# Editing an antibody Fv against a Streptomyces VapB antitoxin

A glutamate near the end of a helix, with a second glutamate beside it, marked the binding site on the target, a type II toxin-antitoxin system VapB family antitoxin from Streptomyces. All structures and effects described here are unverified predictions from a structural model.

Target: MRKPPPPGKGLSVRMDAELYDDLTVMMSTGITASDAVKHAVSLVAQMYSGAWEEGLVPEGEQPRIDSFNASRYDT

Starting Fv: VH: QVQLVESGGGLVKPGGSLRLSCAASGFIFSYRYMSWVRQAPGKGLEWVGRIKNKLYNYTTDYAAPVKGRFTFSRDDSKNTLYLQMSSLKTEDTALYYCTTTNAFIFKGGKGRTYWGQGTLVTVSS VL: DIQMTQSPSSLSASVGDRVTITCRASQSISNELNWYQQKPGKAPKFLIYAASRLAGGVPSRFRGSGSGTDFTLTISSLQPEDFATYYCQQVYSPPFTFGQGTKVEIK

This is the structural model for those sequences.
Amino acid sequence: MRKPPPPGKGLSVRMDAELYDDLTVMMSTGITASDAVKHAVSLVAQMYSGAWEEGLVPEGEQPRIDSFNASRYDT
Amino acid sequence: QVQLVESGGGLVKPGGSLRLSCAASGFIFSYRYMSWVRQAPGKGLEWVGRIKNKLYNYTTDYAAPVKGRFTFSRDDSKNTLYLQMSSLKTEDTALYYCTTTNAFIFKGGKGRTYWGQGTLVTVSS
Amino acid sequence: DIQMTQSPSSLSASVGDRVTITCRASQSISNELNWYQQKPGKAPKFLIYAASRLAGGVPSRFRGSGSGTDFTLTISSLQPEDFATYYCQQVYSPPFTFGQGTKVEIK
Repeated sequence: MRKPPPPGKGLSVRMDAELYDDLTVMMSTGITASDAVKHAVSLVAQMYSGAWEEGLVPEGEQPRIDSFNASRYDT
Repeated sequence: QVQLVESGGGLVKPGGSLRLSCAASGFIFSYRYMSWVRQAPGKGLEWVGRIKNKLYNYTTDYAAPVKGRFTFSRDDSKNTLYLQMSSLKTEDTALYYCTTTNAFIFKGGKGRTYWGQGTLVTVSS
Repeated sequence: DIQMTQSPSSLSASVGDRVTITCRASQSISNELNWYQQKPGKAPKFLIYAASRLAGGVPSRFRGSGSGTDFTLTISSLQPEDFATYYCQQVYSPPFTFGQGTKVEIK
């Protein structure tokens, strides 16, 4: 099984046009590109882990996200 | 095997302070919202508050009777939830339960909400 | 704050009976209501979420229904292990208040 870089090491990705546009959207909220990546990965990882724990799809299978609700952070 | 183990309960005089802990295992603690629920002897369940996870900036909500006197915190590196209580009153006497909830609602899922066995806090002169 | 009122406060029933417990919210909570079962000296057990969805491991004799302000927990054929106190809880808006409980007793 492949592992991510250990804590303290960097991770690099080549920037393409789609990633540039996606980061531009997230950075418009006032965060850095690094914070945007960390936020997005954490959100999706929690969705994967939750779907497996709830028994909706088998562990290791990527779930399809069909819907979500969004709110202000302060509510 | 999910486990939540509360500790730190005891006897304390009115006006005193106490810190409760909840040690968690068997799930990814840092992904969960955590809550405290209390039950006075012979009485029903009373929600005390909830602390969100890091993704949601650890924001907290408290029940009115404890707001300003109780503070939730968590240490995700130690899988531990804390309840700092101050200015304790006799009406705070209760068994304090630690509970988990998902940060997200998973429609059709098992509904993974777990409870500890509680730690008793007695506030008496 | 949203008030949750359970009815009845207690009831007596025999094994095999159909038992109905109601929970009323002081304002609409959509379907964001949980049910719990608690036996003396034990922590509450998670029973139902989203008004009608059974938690893992809960027997099919338990059924939840309702939306808005009026909710019902039904036990279709009461078993000896079902004698307990049952609580509803709204999870729509903090503070996430509980009903006062319904004690289900033998006879």

Residues are numbered sequentially along each chain, and binder residues are labelled heavy or light. Each mutant was built on, and compared with, the current lead, which was initially the starting Fv.

## The helix face around target L43 and Q46

The first mutant combined heavy L55P and G108R. Heavy L55, in CDR-H2, had rested against target H39 and L43 and made a backbone hydrogen bond to target Y73, while heavy G108, in CDR-H3, had grazed target L56. Following these edits, the binder was predicted to bind far less tightly. No reliable pose emerged. Proline restricts the backbone and lacks an amide hydrogen, which may have disturbed CDR-H2.

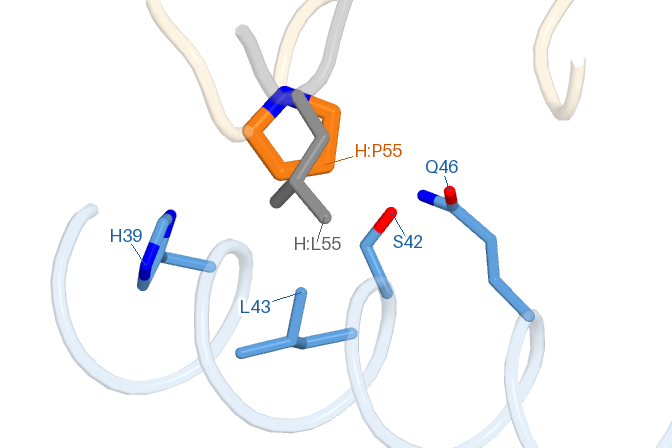
Heavy L55P beside target H39, S42, L43 and Q46, with the old side chain gray, the new one orange and target residues blue. The close-ups each come from a single predicted structure, whose polar contacts are dashed; a bond that most other predictions lack is treated as absent in the text.

Heavy Y31F and F104Q changed two aromatics. Heavy Y31, in CDR-H1, had lain against target Q46 and S49, and heavy F104, in CDR-H3, against target L43, Q46 and M47. The computed verdict on binding was strongly unfavorable. The complex could not be placed with confidence, so contacts offered no explanation.

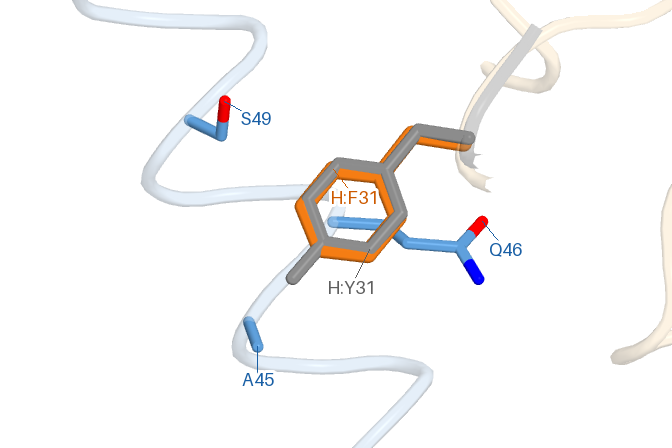
Heavy Y31F beside target A45, Q46 and S49.

Heavy Y31G, L55W and G109T altered the residues covering target Q46 and S49, covering H39 and L43, and brushing E54 and L56, respectively. Relative to the current lead, this mutant probably bound far worse in the model. Its pose was uncertain. Removing one ring while adding a bulky one elsewhere may have spoiled the fit along the helix.

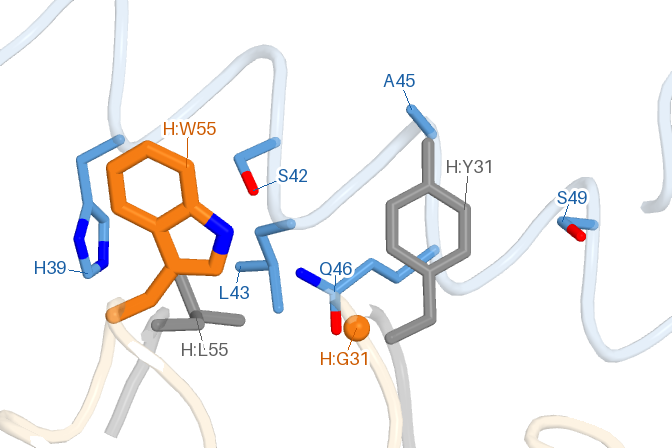
Heavy L55W and Y31G, laid onto the earlier design's pose, with target H39, L43, Q46 and S49.

## Target E54 and Q46 opposite CDR-H3

Heavy N57Y, N102R and F104Q came together. Heavy N57 had contacted target Y73, heavy N102 had hydrogen-bonded to target E54, and heavy F104 had covered target L43, Q46 and M47. The predicted effect was favorable for binding, and this mutant became the current lead. Heavy Y57 stayed against target Y73, heavy Q104 hydrogen-bonded to target Q46, and heavy R102 formed salt bridges with both target E53 and E54, although heavy K110 lost its hold on E54. A long cation suits paired carboxylates, but no edit was isolated.

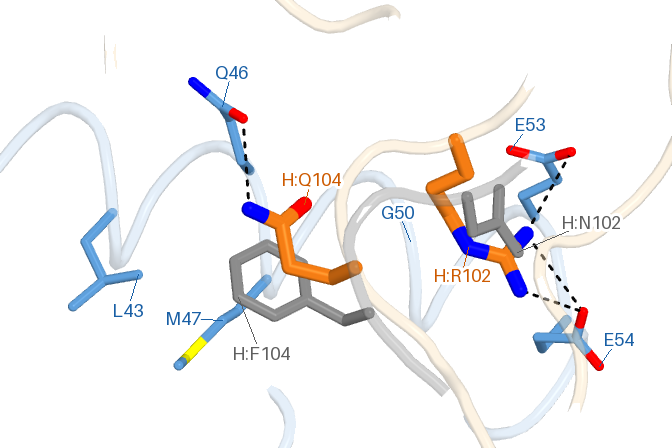
Heavy N102R and F104Q with target L43, Q46, M47, E53 and E54.

Heavy Y57N, R102T and Q104F replaced those same residues, which had engaged target Y73, the two glutamates and Q46, respectively. Modelled engagement with the target faded. Heavy F104 covered target L43 and Q46, and heavy K110 regained target E54, but heavy N57 only grazed target Y73 and heavy T102 made no lasting contact. Threonine, short and neutral, probably could not stand in for the arginine.

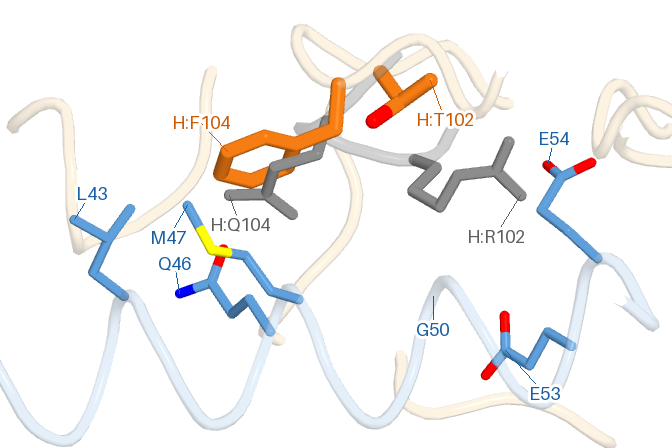
Heavy R102T and Q104F with target L43, Q46, E53 and E54.

## The helix face and target Y73

Heavy Y31A, L55H and Y56F changed side chains lying on target A45, Q46 and S49, on H39 and L43, and on Y73, respectively. With these edits, the binder was expected to bind much less tightly. No dependable pose was found. A small alanine and a polar histidine may have covered the helix poorly.

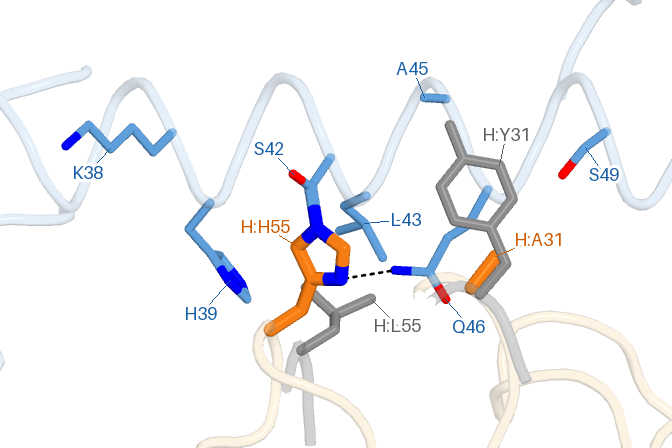
Heavy L55H and Y31A with target H39, L43, A45, Q46 and S49.

Heavy Y31H and Y56L replaced the tyrosines resting on target A45, Q46 and S49 and on target Y73. The predicted verdict was strongly unfavorable. The pose was unresolved, and losing a large ring at either position could have been responsible.

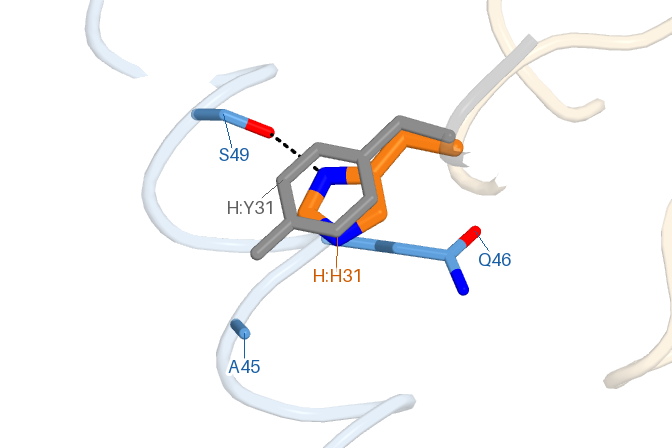
Heavy Y31H beside target A45, Q46 and S49.

## Target E53 and the base of CDR-H3

Heavy R112V and T113E edited an arginine that by now only skimmed target E53 and a threonine with no lasting target contact. Relative to the current lead, the mutant was predicted to bind better, and both edits were kept. Heavy V112 settled against target E53 and made a backbone hydrogen bond to E54, while heavy E113 stayed clear of the target. Heavy K110 recovered its backbone bonds to target E54, and heavy R102 reached target G50. The pair may have helped by reseating the loop.

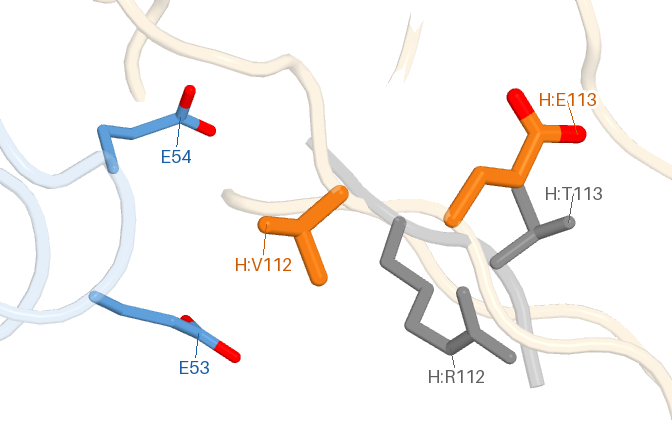
Heavy R112V and T113E near target E53 and E54.

Heavy L55F, G111L and Y114D changed the leucine on target H39, L43 and Y73, a glycine whose backbone bonded to target E54, and a tyrosine hydrogen-bonded to target E53. The computed effect was strongly unfavorable for binding. No credible pose remained. Aspartate near the glutamates could be repelled, and either enlarged side chain could crowd the interface.

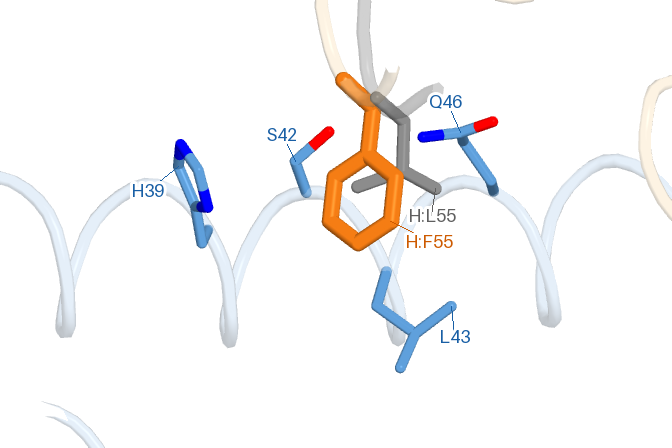
Heavy L55F beside target H39, S42, L43 and Q46.

Heavy I28L, G109R and Y114W followed. Heavy I28 had grazed target S49, heavy G109 had grazed target E54 and L56, and heavy Y114 had bonded to target E53. Predicted engagement fell sharply. Heavy R109 formed a salt bridge with target E54 and heavy I105 reached target Q46, but heavy L28 and W114 made no steady contact. Heavy K110 lost its backbone bonds to target E54, and heavy R102 left target G50. The added charge apparently did not repay these losses.

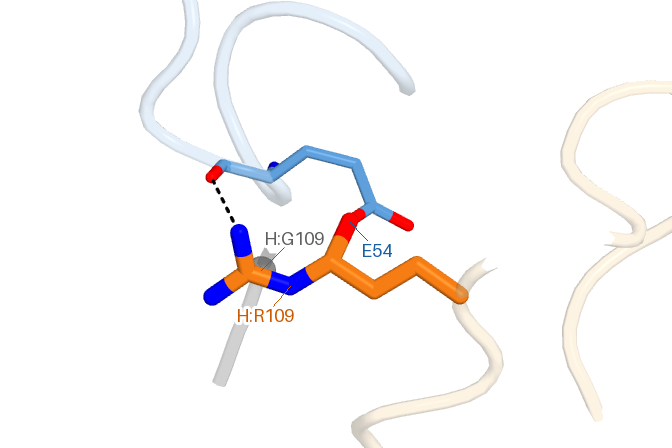
Heavy G109R with target E54, the old binder laid onto the new pose.

## The helix from target A45 to E54

Heavy Y31F and F106M altered the ring on target A45, Q46 and S49 and the ring spanning target M47, G50, A51, E54 and L56. Following these edits, binding was predicted to be far weaker. Heavy F31 kept the tyrosine's contacts, but heavy M106 reached only target G50 and A51. Heavy Y56 left target Y73, although heavy I105 gained target Q46 and M47 and light R53 paired with target E54. Flexible methionine probably covered this shallow patch less well than a flat ring.

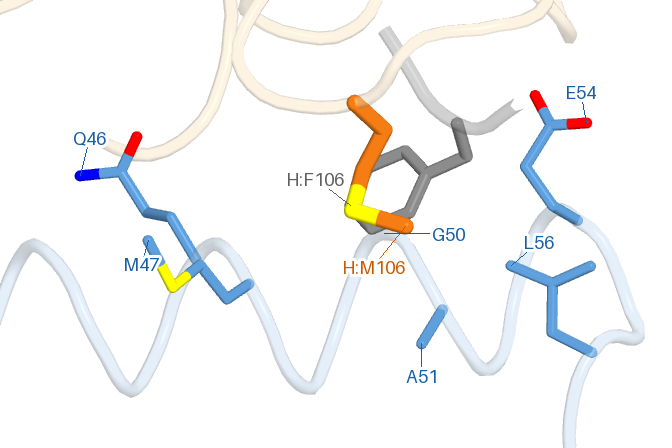
Heavy F106M with target M47, G50, A51, E54 and L56.

Heavy Y31F was next combined with R32K and I105K. Heavy Y31 had covered target A45, Q46 and S49, heavy R32 had formed a salt bridge with target E53, and heavy I105 had made no steady contact. The computed verdict was favorable, making this the current lead. Heavy F31 and K32 preserved the old contacts, and heavy K105 added none. Light Y49 gained packing and a hydrogen bond at target E54, while heavy K110 lost its backbone bonds there and heavy R102 left target G50. The edited residues' own contacts did not explain the gain.

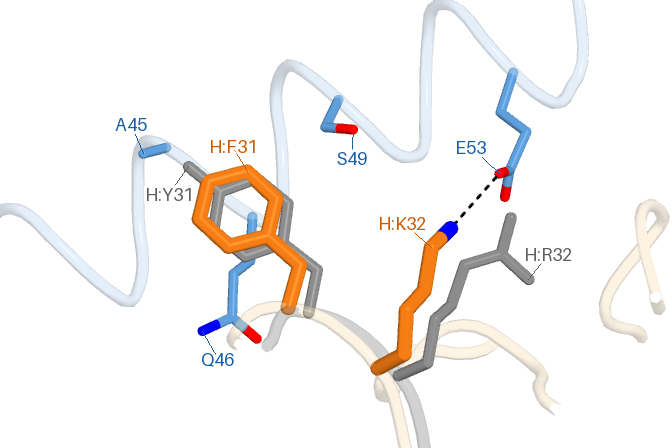
Heavy Y31F and R32K with target A45, Q46, S49 and E53.

## The glutamate pair and the neighboring G50 patch

Heavy Y57L, R102Y and G111Y replaced the tyrosine on target Y73, the arginine bridging target E53 and E54, and the glycine bonded to E54. Relative to the current lead, predicted binding was far worse. Heavy L57 still touched target Y73, but neither new tyrosine held the target. Heavy V112 and light Y49 also lost their contacts, though heavy K110 regained a backbone bond. Weakened contact with the glutamates was the likely cause.

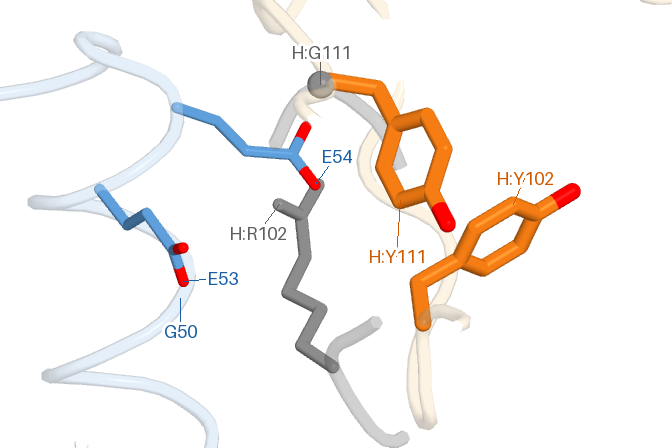
Heavy R102Y and G111Y with target G50, E53 and E54.

Heavy Y57R, F106G and K107R changed residues that had lain on target Y73, spanned the patch around target G50, and brushed target L56, respectively. The modelled effect was strongly unfavorable for binding. No trustworthy pose was obtained. Glycine would leave the patch uncovered, which plausibly contributed.

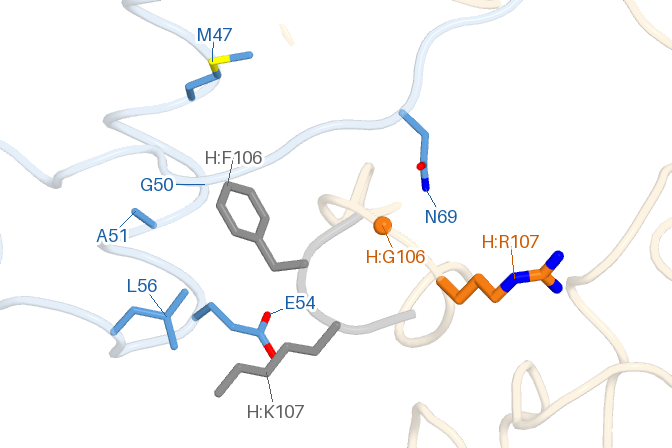
Heavy F106G and K107R, laid onto the earlier design's pose, with target M47, G50, A51, E54 and L56.

Heavy S30T, F31Y and R102N edited a serine grazing target Q46, the ring on target A45, Q46 and S49, and the arginine between the glutamates. Engagement was predicted to weaken. Heavy T30 and Y31 matched the old contacts, but heavy N102 offered only a hydrogen bond to target E53. Light Y49 left target E54, and heavy L55 lost its bond to target Y73. The missing salt bridges probably mattered.

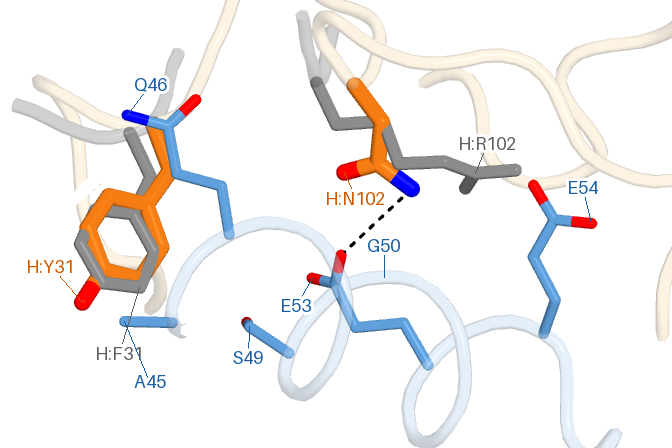
Heavy F31Y and R102N with target A45, Q46, S49, E53 and E54.

Heavy F106Y and V112K changed the ring over the target G50 patch and the valine against target E53. Following these edits, the binder was expected to bind far less tightly. Heavy Y106 kept most of its packing and hydrogen-bonded to the backbone of target Q46 and M47, while heavy K112 only skimmed target E53. At target E54, heavy R102 and K110 gained contacts and light Y49 lost them. Burying a hydroxyl or losing the valine's packing may have been costly, but the contacts did not clearly account for so large a drop.

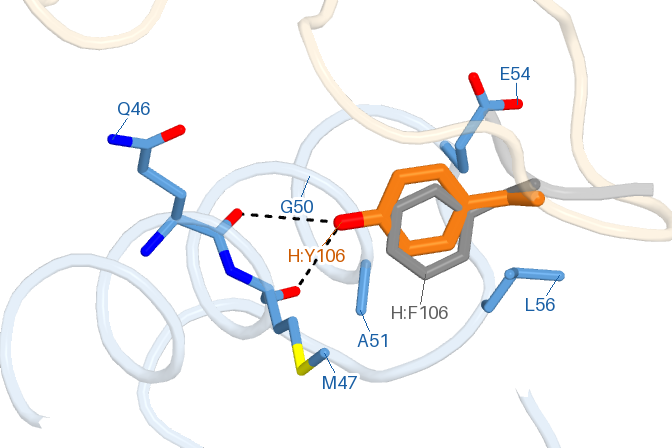
Heavy F106Y with target Q46, M47, G50, A51, E54 and L56.

## The resulting interface

The best design carried heavy Y31F, R32K, N57Y, N102R, F104Q, I105K, R112V and T113E. It was predicted to bind far better than the starting Fv, with moderate confidence in its interface. Heavy Y31F and F104Q had fared badly as a pair on the starting Fv, so their effects apparently depended on the surrounding residues.

Final Fv: VH: QVQLVESGGGLVKPGGSLRLSCAASGFIFSFKYMSWVRQAPGKGLEWVGRIKNKLYYYTTDYAAPVKGRFTFSRDDSKNTLYLQMSSLKTEDTALYYCTTTRAQKFKGGKGVEYWGQGTLVTVSS VL: DIQMTQSPSSLSASVGDRVTITCRASQSISNELNWYQQKPGKAPKFLIYAASRLAGGVPSRFRGSGSGTDFTLTISSLQPEDFATYYCQQVYSPPFTFGQGTKVEIK

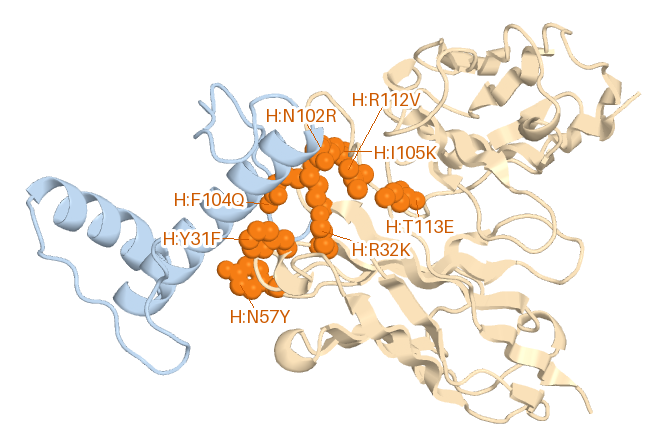
The whole final complex, with the target pale blue, the binder pale orange and side chains that differ from the start as orange spheres.

At target E53 and E54, the predictions favored arginine at heavy 102, supported by a cation at heavy 32, valine at heavy 112, the backbone of heavy G111, and light Y49 and R53. Along the helix, they favored leucine at heavy 55, phenylalanine at heavy 106, and phenylalanine or tyrosine at heavy 31. In the best design, heavy N53 and Q104 supplied hydrogen bonds to target Q46, and heavy Y56 and Y57 lay against target Y73.

The predictions disfavored mutants that replaced heavy L55, F106 or Y114, made heavy 102 neutral, or enlarged heavy G108, G109 or G111, although each such edit was tested alongside others. Positive charge appeared useful only where it reached the glutamates without displacing neighboring contacts.